# Tuning a minibinder against a four-helix bundle protein

The target is a four-helix bundle protein from Gemmatimonadota, possibly one domain of a larger chain: MGLRCLPMSSGLRDLRVWQEAVALAADVVRAVRPSIRRETKVVSDAIMTTALSVASHIADGFARPSAAEQRESYLAAKRALLRLESEMAVARQAELFPAGSFGDITARGGQVSRLLTGYLVYLDRQITERDGAGPSPTPSTPPNVTTRDSARVPA

The starting design is a 63-residue minibinder: MTLEEFVEAAAPLPPMHGFALGITFQEENPGISLEEVRDAIRDYNPDVYDVLDGFIKYEEAEQ

The predicted pose of the binder on its target:
Amino acid sequence: MGLRCLPMSSGLRDLRVWQEAVALAADVVRAVRPSIRRETKVVSDAIMTTALSVASHIADGFARPSAAEQRESYLAAKRALLRLESEMAVARQAELFPAGSFGDITARGGQVSRLLTGYLVYLDRQITERDGAGPSPTPSTPPNVTTRDSARVPA
Amino acid sequence: MTLEEFVEAAAPLPPMHGFALGITFQEENPGISLEEVRDAIRDYNPDVYDVLDGFIKYEEAEQ
Repeated sequence: MGLRCLPMSSGLRDLRVWQEAVALAADVVRAVRPSIRRETKVVSDAIMTTALSVASHIADGFARPSAAEQRESYLAAKRALLRLESEMAVARQAELFPAGSFGDITARGGQVSRLLTGYLVYLDRQITERDGAGPSPTPSTPPNVTTRDSARVPA
Repeated sequence: MTLEEFVEAAAPLPPMHGFALGITFQEENPGISLEEVRDAIRDYNPDVYDVLDGFIKYEEAEQ
């Protein structure tokens, strides 16, 4: 897409990783809500909050203007996803919810994680290409680029 | 969707959208490897190819 972007009807709503993170959070709410009671409330609230934060970090990253800033937000989303897995593991060991409650959620979390990883790969390439496409070498630039501090000027 | 339909859909897409479509396609078609998905898009959207290739290599390094 580059800077010649197609007209975007919603932008964020077209972002697949966001769509999947929203679906993940919805799955979590659906799995947890029927079993909210005194004994489960602390863990239920933590799990739902963390699931929401995955989608929130992705939305924040989408709004950021640079690849580096987007990368930081997507890393935060990955950390939230790992935290969600940890909280669900606690719930499973404590038997707070019916057996199998989180089965489909685990699969979707894996999909969100894979999409986040790919987006981080893409953003790392964008950052590397900007650094690699720094100041353009002048016609007098010697063949030994390391002697010039390895910087490159964008064309 | 078939692999050919994936290629047609992903060819005009931005790299992140094409990558995401490739992941979704592969998950819905587990008999097709992600390497095959990557290779199929190569001539039609090299940026999507590059992201898929980097992702595959990242996953291999994690194992």

All structures and binding effects here are computed predictions, with nothing measured.

The site centers on a helical stretch of the target from Q111 to R125, with R16 nearby. The binder's second helix lays P15, M16, F19 and I23 across target L115, G118, Y119 and Y122, and extends polar side chains toward R16, Q111 and R114. Its fourth helix runs alongside, meeting target R114, T117, G118, Y122 and R125.

Each step makes one swap in the binder and is compared with the parent sequence, the best design up to that point.

## 1. F55Q

With F55Q, in the fourth helix, predicted binding is weaker. The phenylalanine rests against target R114 and T117, while the glutamine version has no reliable placement on the target. A polar amide is probably a poor substitute for a nonpolar surface here. The parent sequence stays.

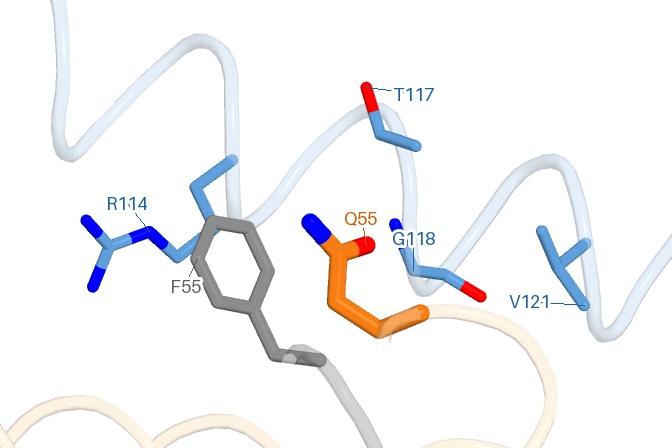
Binder swap F55Q near target R114, T117, G118 and V121, with the old side chain in gray, the new one in orange and target residues in blue. Only one of the repeated predictions is pictured each time, with dashes for its possible hydrogen bonds; the text follows the consensus of the predictions, so the two can differ.

## 2. F19H

F19H, in the second helix, comes out behind in the prediction and is dropped. F19 covers target L115, G118 and Y119, a largely nonpolar patch. Histidine keeps a ring, but a smaller, more polar one, and the complex can no longer be modelled with confidence. The patch seems to call for hydrophobic character.

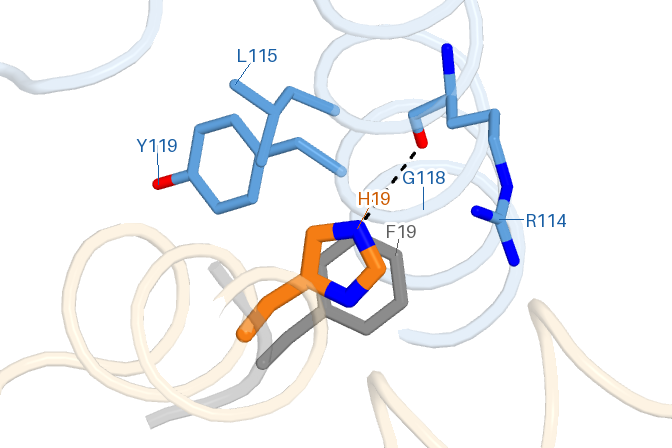
F19H alongside target R114, L115, G118 and Y119.

## 3. L34M

L34M leaves predicted binding about level. In the third helix, L34 only grazes target R114, and methionine makes no consistent contact. The binder shifts and its E27 settles against R114, to no net benefit, so leucine stays.

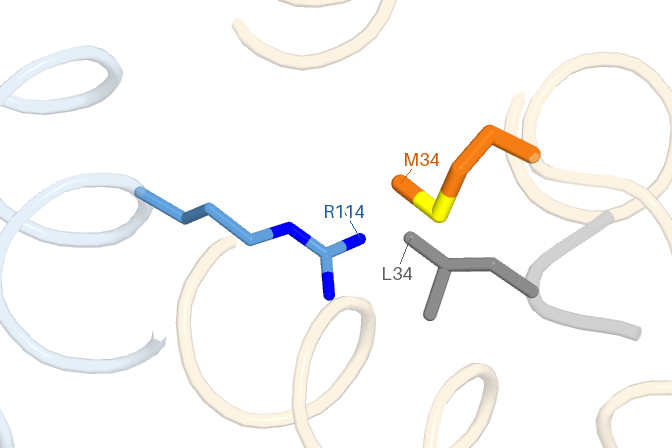
L34M shown with target R114.

## 4. F55L

F55L brings a large predicted gain. Like phenylalanine, leucine lies against target R114, but the contact with T117 gives way to one with G118. Glycine has no side chain, so it leaves a shallow hollow that a compact hydrophobic group may fit better than a rigid ring.

The whole binder also repositions. Its P14 meets target S10, and its M16 leaves Y122 and reaches L15 and Y74, while its E27 loses a salt bridge to R114. Some of the gain may come from this new seating. L55 joins the parent sequence.

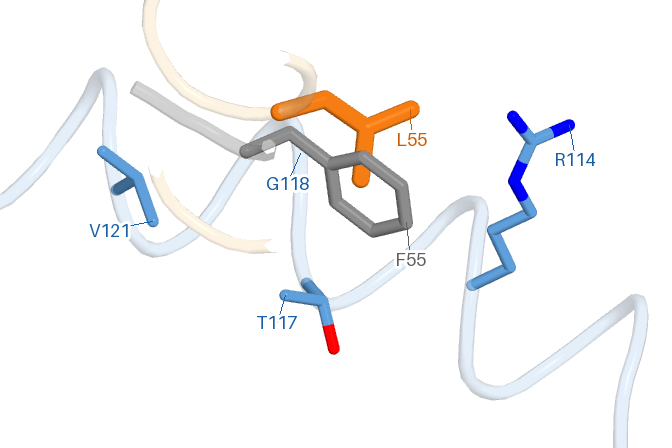
F55L among target R114, T117, G118 and V121.

## 5. D47E

Predicted binding is weaker with D47E, in the fourth helix. In the parent sequence, the aspartate both hydrogen-bonds to target Y122 and nestles against it. Glutamate preserves the bond but loses the packing, which suggests that its extra carbon spoils a close fit. D47 is retained.

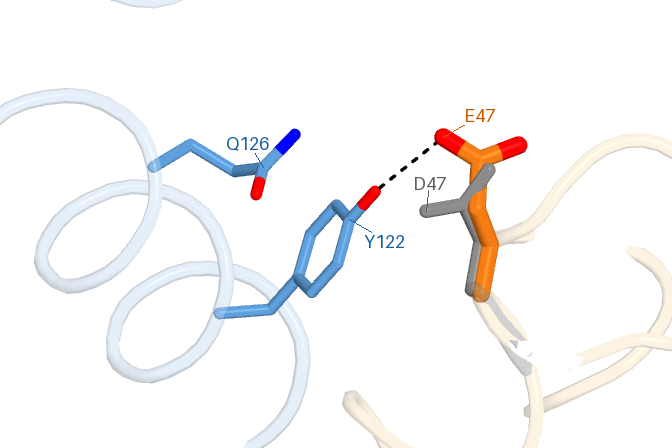
D47E next to target Y122 and Q126.

## 6. A20E

A20E, in the second helix, comes out ahead in the prediction. Alanine touches only target R16. Glutamate packs against L15, R16 and Y119, and hydrogen-bonds to Y119 and to the backbone of R16 and V17. Backbone NH groups near the start of a helix are natural partners for a carboxylate, which likely explains the benefit.

Elsewhere, binder F19 picks up contact with target Y119 as binder V51 loses it, and binder M16 leaves target L15. The swap is carried forward.

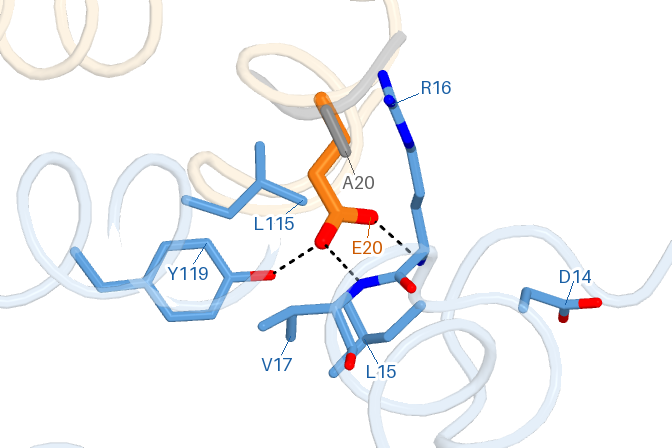
A20E with target L15, R16, V17 and Y119.

## 7. E59F

E59F, in the fourth helix, produces a large predicted loss. The glutamate forms a salt bridge with target R114. Phenylalanine can lean on that arginine but offers no opposite charge, and packing is apparently a poor trade for the ion pair. E59 stays.

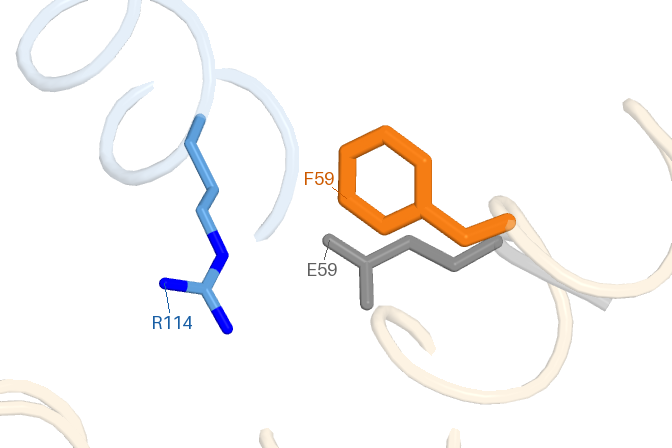
E59F facing target R114.

## 8. E20D

With E20D, predicted binding is essentially unchanged. The shorter aspartate still packs against target R16 and Y119, and still hydrogen-bonds to Y119 and the R16 backbone, though it no longer reaches L15 or V17. The contacts that both acids share are probably the important ones. The parent sequence keeps E20.

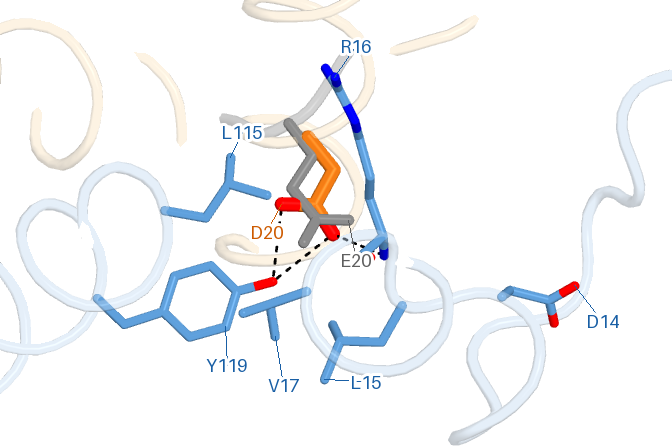
E20D with target L15, R16, V17 and Y119.

## 9. L55I

L55I comes out behind in the prediction. In the current parent sequence, leucine touches target R114, T117 and G118, and isoleucine does the same. The visible difference is next door, where binder Y58 loses contact with target V121. Isoleucine branches closer to the backbone, which may alter how the helix sits. Leucine remains.

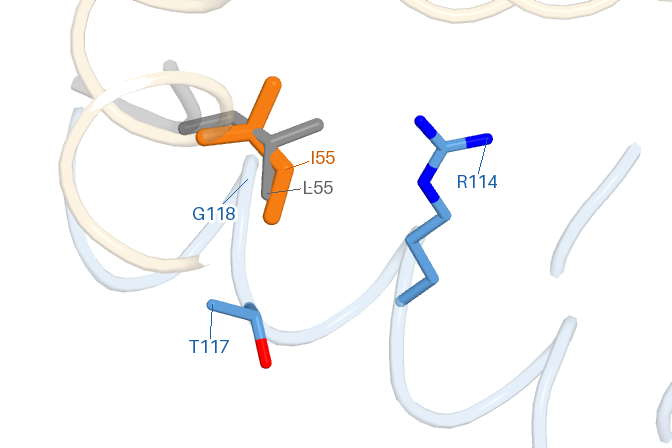
L55I against target R114, T117 and G118.

## 10. F19R

Predicted binding is much weaker with F19R, and the swap is discarded. Phenylalanine's cover over target L115, G118 and Y119 gives way to a complex with no dependable arrangement, as it did with histidine. Burying a charge on this nonpolar patch is likely even more costly than burying a polar ring.

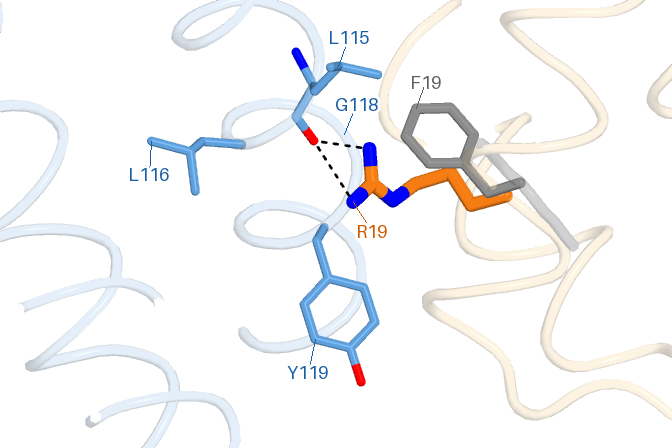
F19R near target L115, L116, G118 and Y119.

## 11. K57D

K57D, in the fourth helix, is neutral in the prediction. Lysine puts a positive charge close to target R125, and aspartate turns that repulsion into a salt bridge. The contacts alone don't explain why this brings no gain, though ion pairs exposed to water are often worth little. K57 stays.

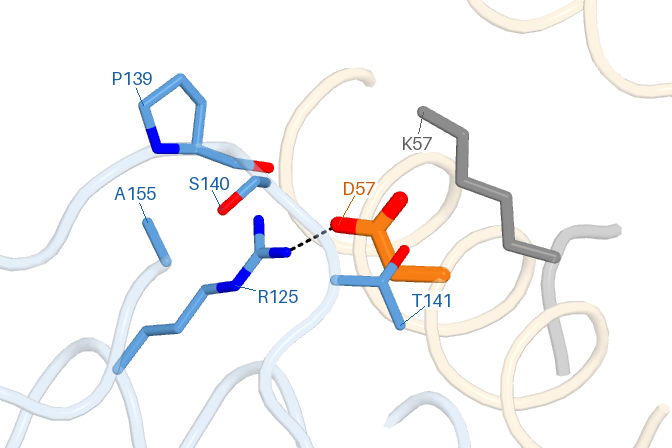
K57D beside target R125.

## 12. E59W

E59W falls far behind in the prediction. Tryptophan replaces the salt bridge to target R114 with packing, and binder L55 loses its own contact with that arginine. Binder M16 regains target L15, which does not make up the difference. With both aromatics faring badly, the missing negative charge is the likeliest cause, and E59 is kept.

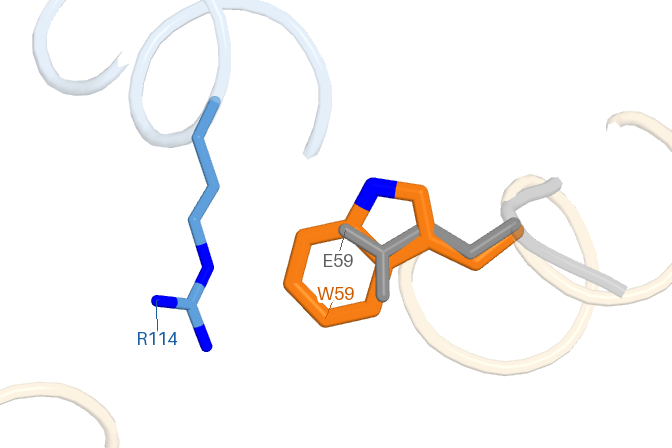
E59W facing target R114.

## 13. L55N

L55N gives a predicted loss. Asparagine resembles leucine in shape but is polar, and it holds on to target G118 while letting go of R114 and T117. The effect spreads along the helix: binder V51 leaves G118, and binder D47 loses both its hydrogen bond and its packing with target Y122. Binder E27 recovers a salt bridge to R114, but not enough to compensate.

Together, the variants suggest that position 55 needs both nonpolar character and a particular shape. Leucine stays.

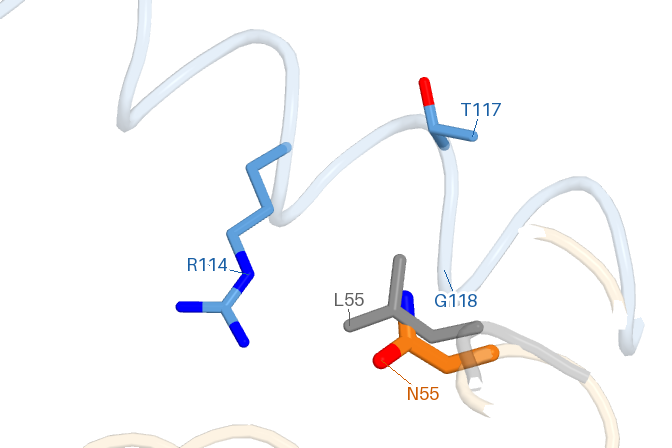
L55N against target R114, T117 and G118.

## 14. M16F

Predicted binding is stronger with M16F, in the second helix. Methionine touches just target Y119 in the parent sequence, whereas phenylalanine spans Y119, Y122 and L123. A broad, rigid ring plausibly fills this aromatic and aliphatic surface better than a thin, flexible chain. Binder E20 also gains contact with target L115, and F16 enters the parent sequence.

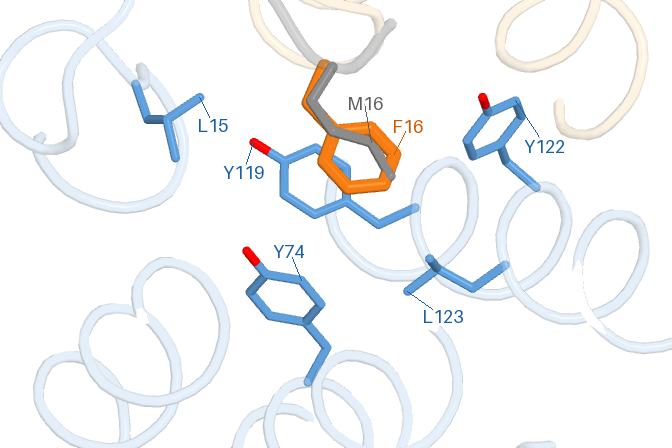
M16F with target Y119, Y122 and L123.

## 15. E27D

E27D, in the second helix, makes little difference to predicted binding. Glutamate now forms a salt bridge with target R16 and a hydrogen bond with Q111. Aspartate keeps only the salt bridge, so the bond to Q111 appears dispensable. E27 remains.

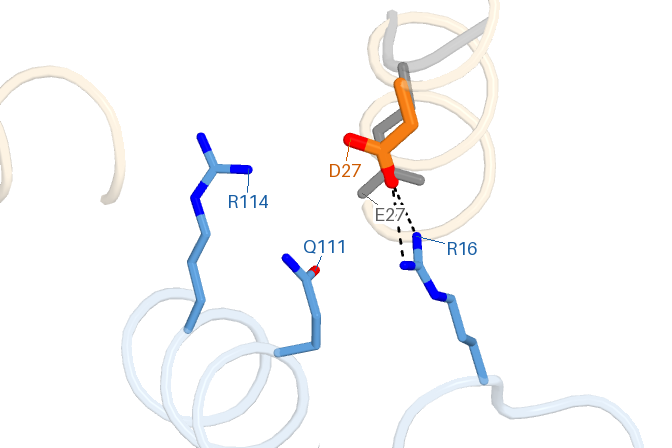
E27D near target R16, Q111 and R114.

## 16. H17K

H17K, also in the second helix, comes out about even in the prediction. Histidine hydrogen-bonds to the backbone of target S10 and G11 and packs against S10, D14 and L15, whereas lysine merely brushes D14. The binder shifts, its P14 leaving target S10 and its E20 leaving L115.

It is unclear why so much can be lost at no apparent cost, although the target loop may be too flexible to offer much grip. H17 stays.

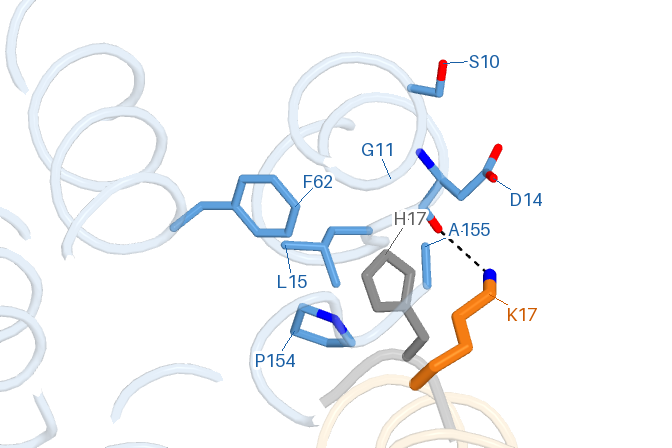
H17K alongside target S10, G11, D14 and L15.

## 17. D53N

Predicted binding holds steady with D53N, in the fourth helix. Neutral asparagine gives up aspartate's salt bridge to target R125 and finds no lasting partner. Binder D50 pairs with that arginine instead, which may cover the loss. The parent sequence keeps D53.

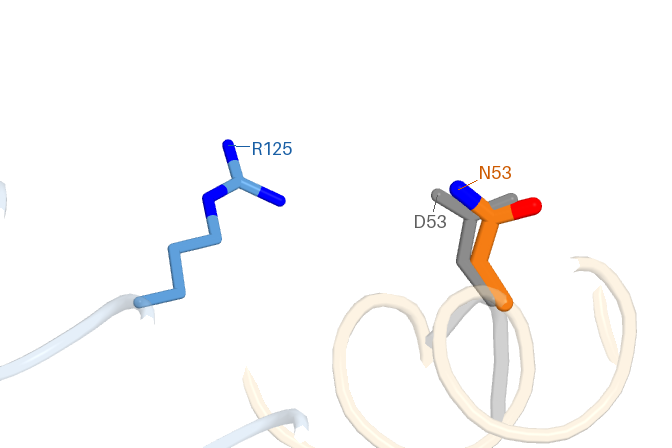
D53N beside target R125.

## 18. Y58H

Y58H yields no clear predicted gain or loss. Both rings lie against target T117 and V121 from the fourth helix, and elsewhere binder E20 slips off target L115. This position seems more tolerant of a small polar ring than position 19 is. Y58 is retained.

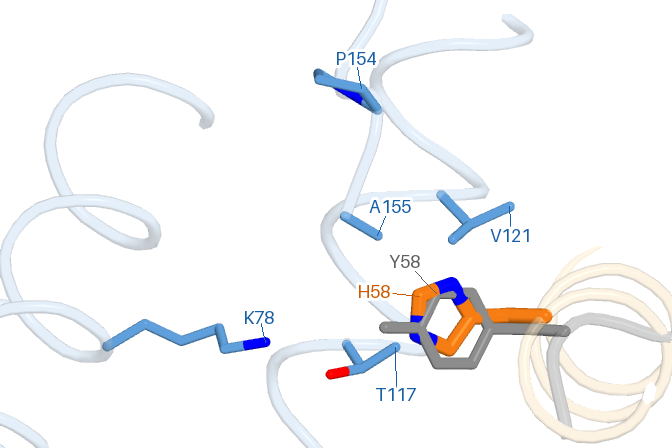
Y58H with target T117 and V121.

## The resulting design

The best design overall carries F55L, A20E and M16F: MTLEEFVEAAAPLPPFHGFELGITFQEENPGISLEEVRDAIRDYNPDVYDVLDGLIKYEEAEQ

It comes out far ahead of the starting design in the prediction, and its interface is modelled with confidence.

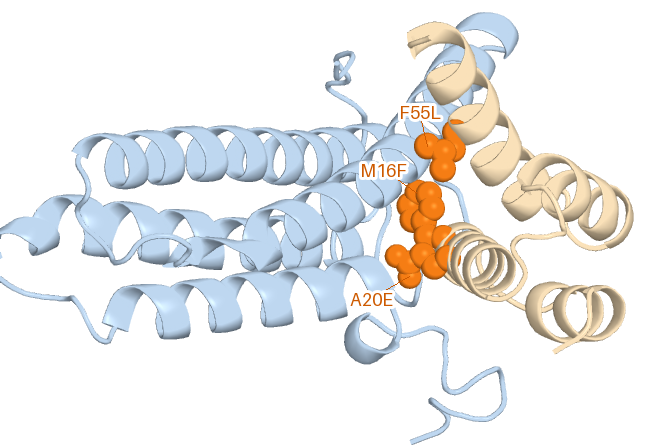
The whole final complex, with the target in pale blue, the binder in pale orange and the side chains that differ from the start as orange spheres.

## What this target wants from a binder

The predictions favor a hydrophobic center, with binder positions 16, 19 and 55 covering the target helix from R114 to L123. Phenylalanine suits 16 and 19. At 55, over target G118, leucine is preferred to phenylalanine, isoleucine or an amide.

Around that center, they favor well-placed acids: glutamate or aspartate at binder position 20 for target Y119 and the R16 backbone, aspartate at 47 for target Y122, and glutamate at 59 for target R114. Binder positions 17, 27, 34, 53, 57 and 58 each tolerate the one alternative tried, so an extra hydrogen bond or salt bridge there need not improve predicted binding.

The changes they disfavor are polar or charged side chains at binder positions 19 and 55, a longer acid at 47, and an aromatic ring in place of the charge at 59.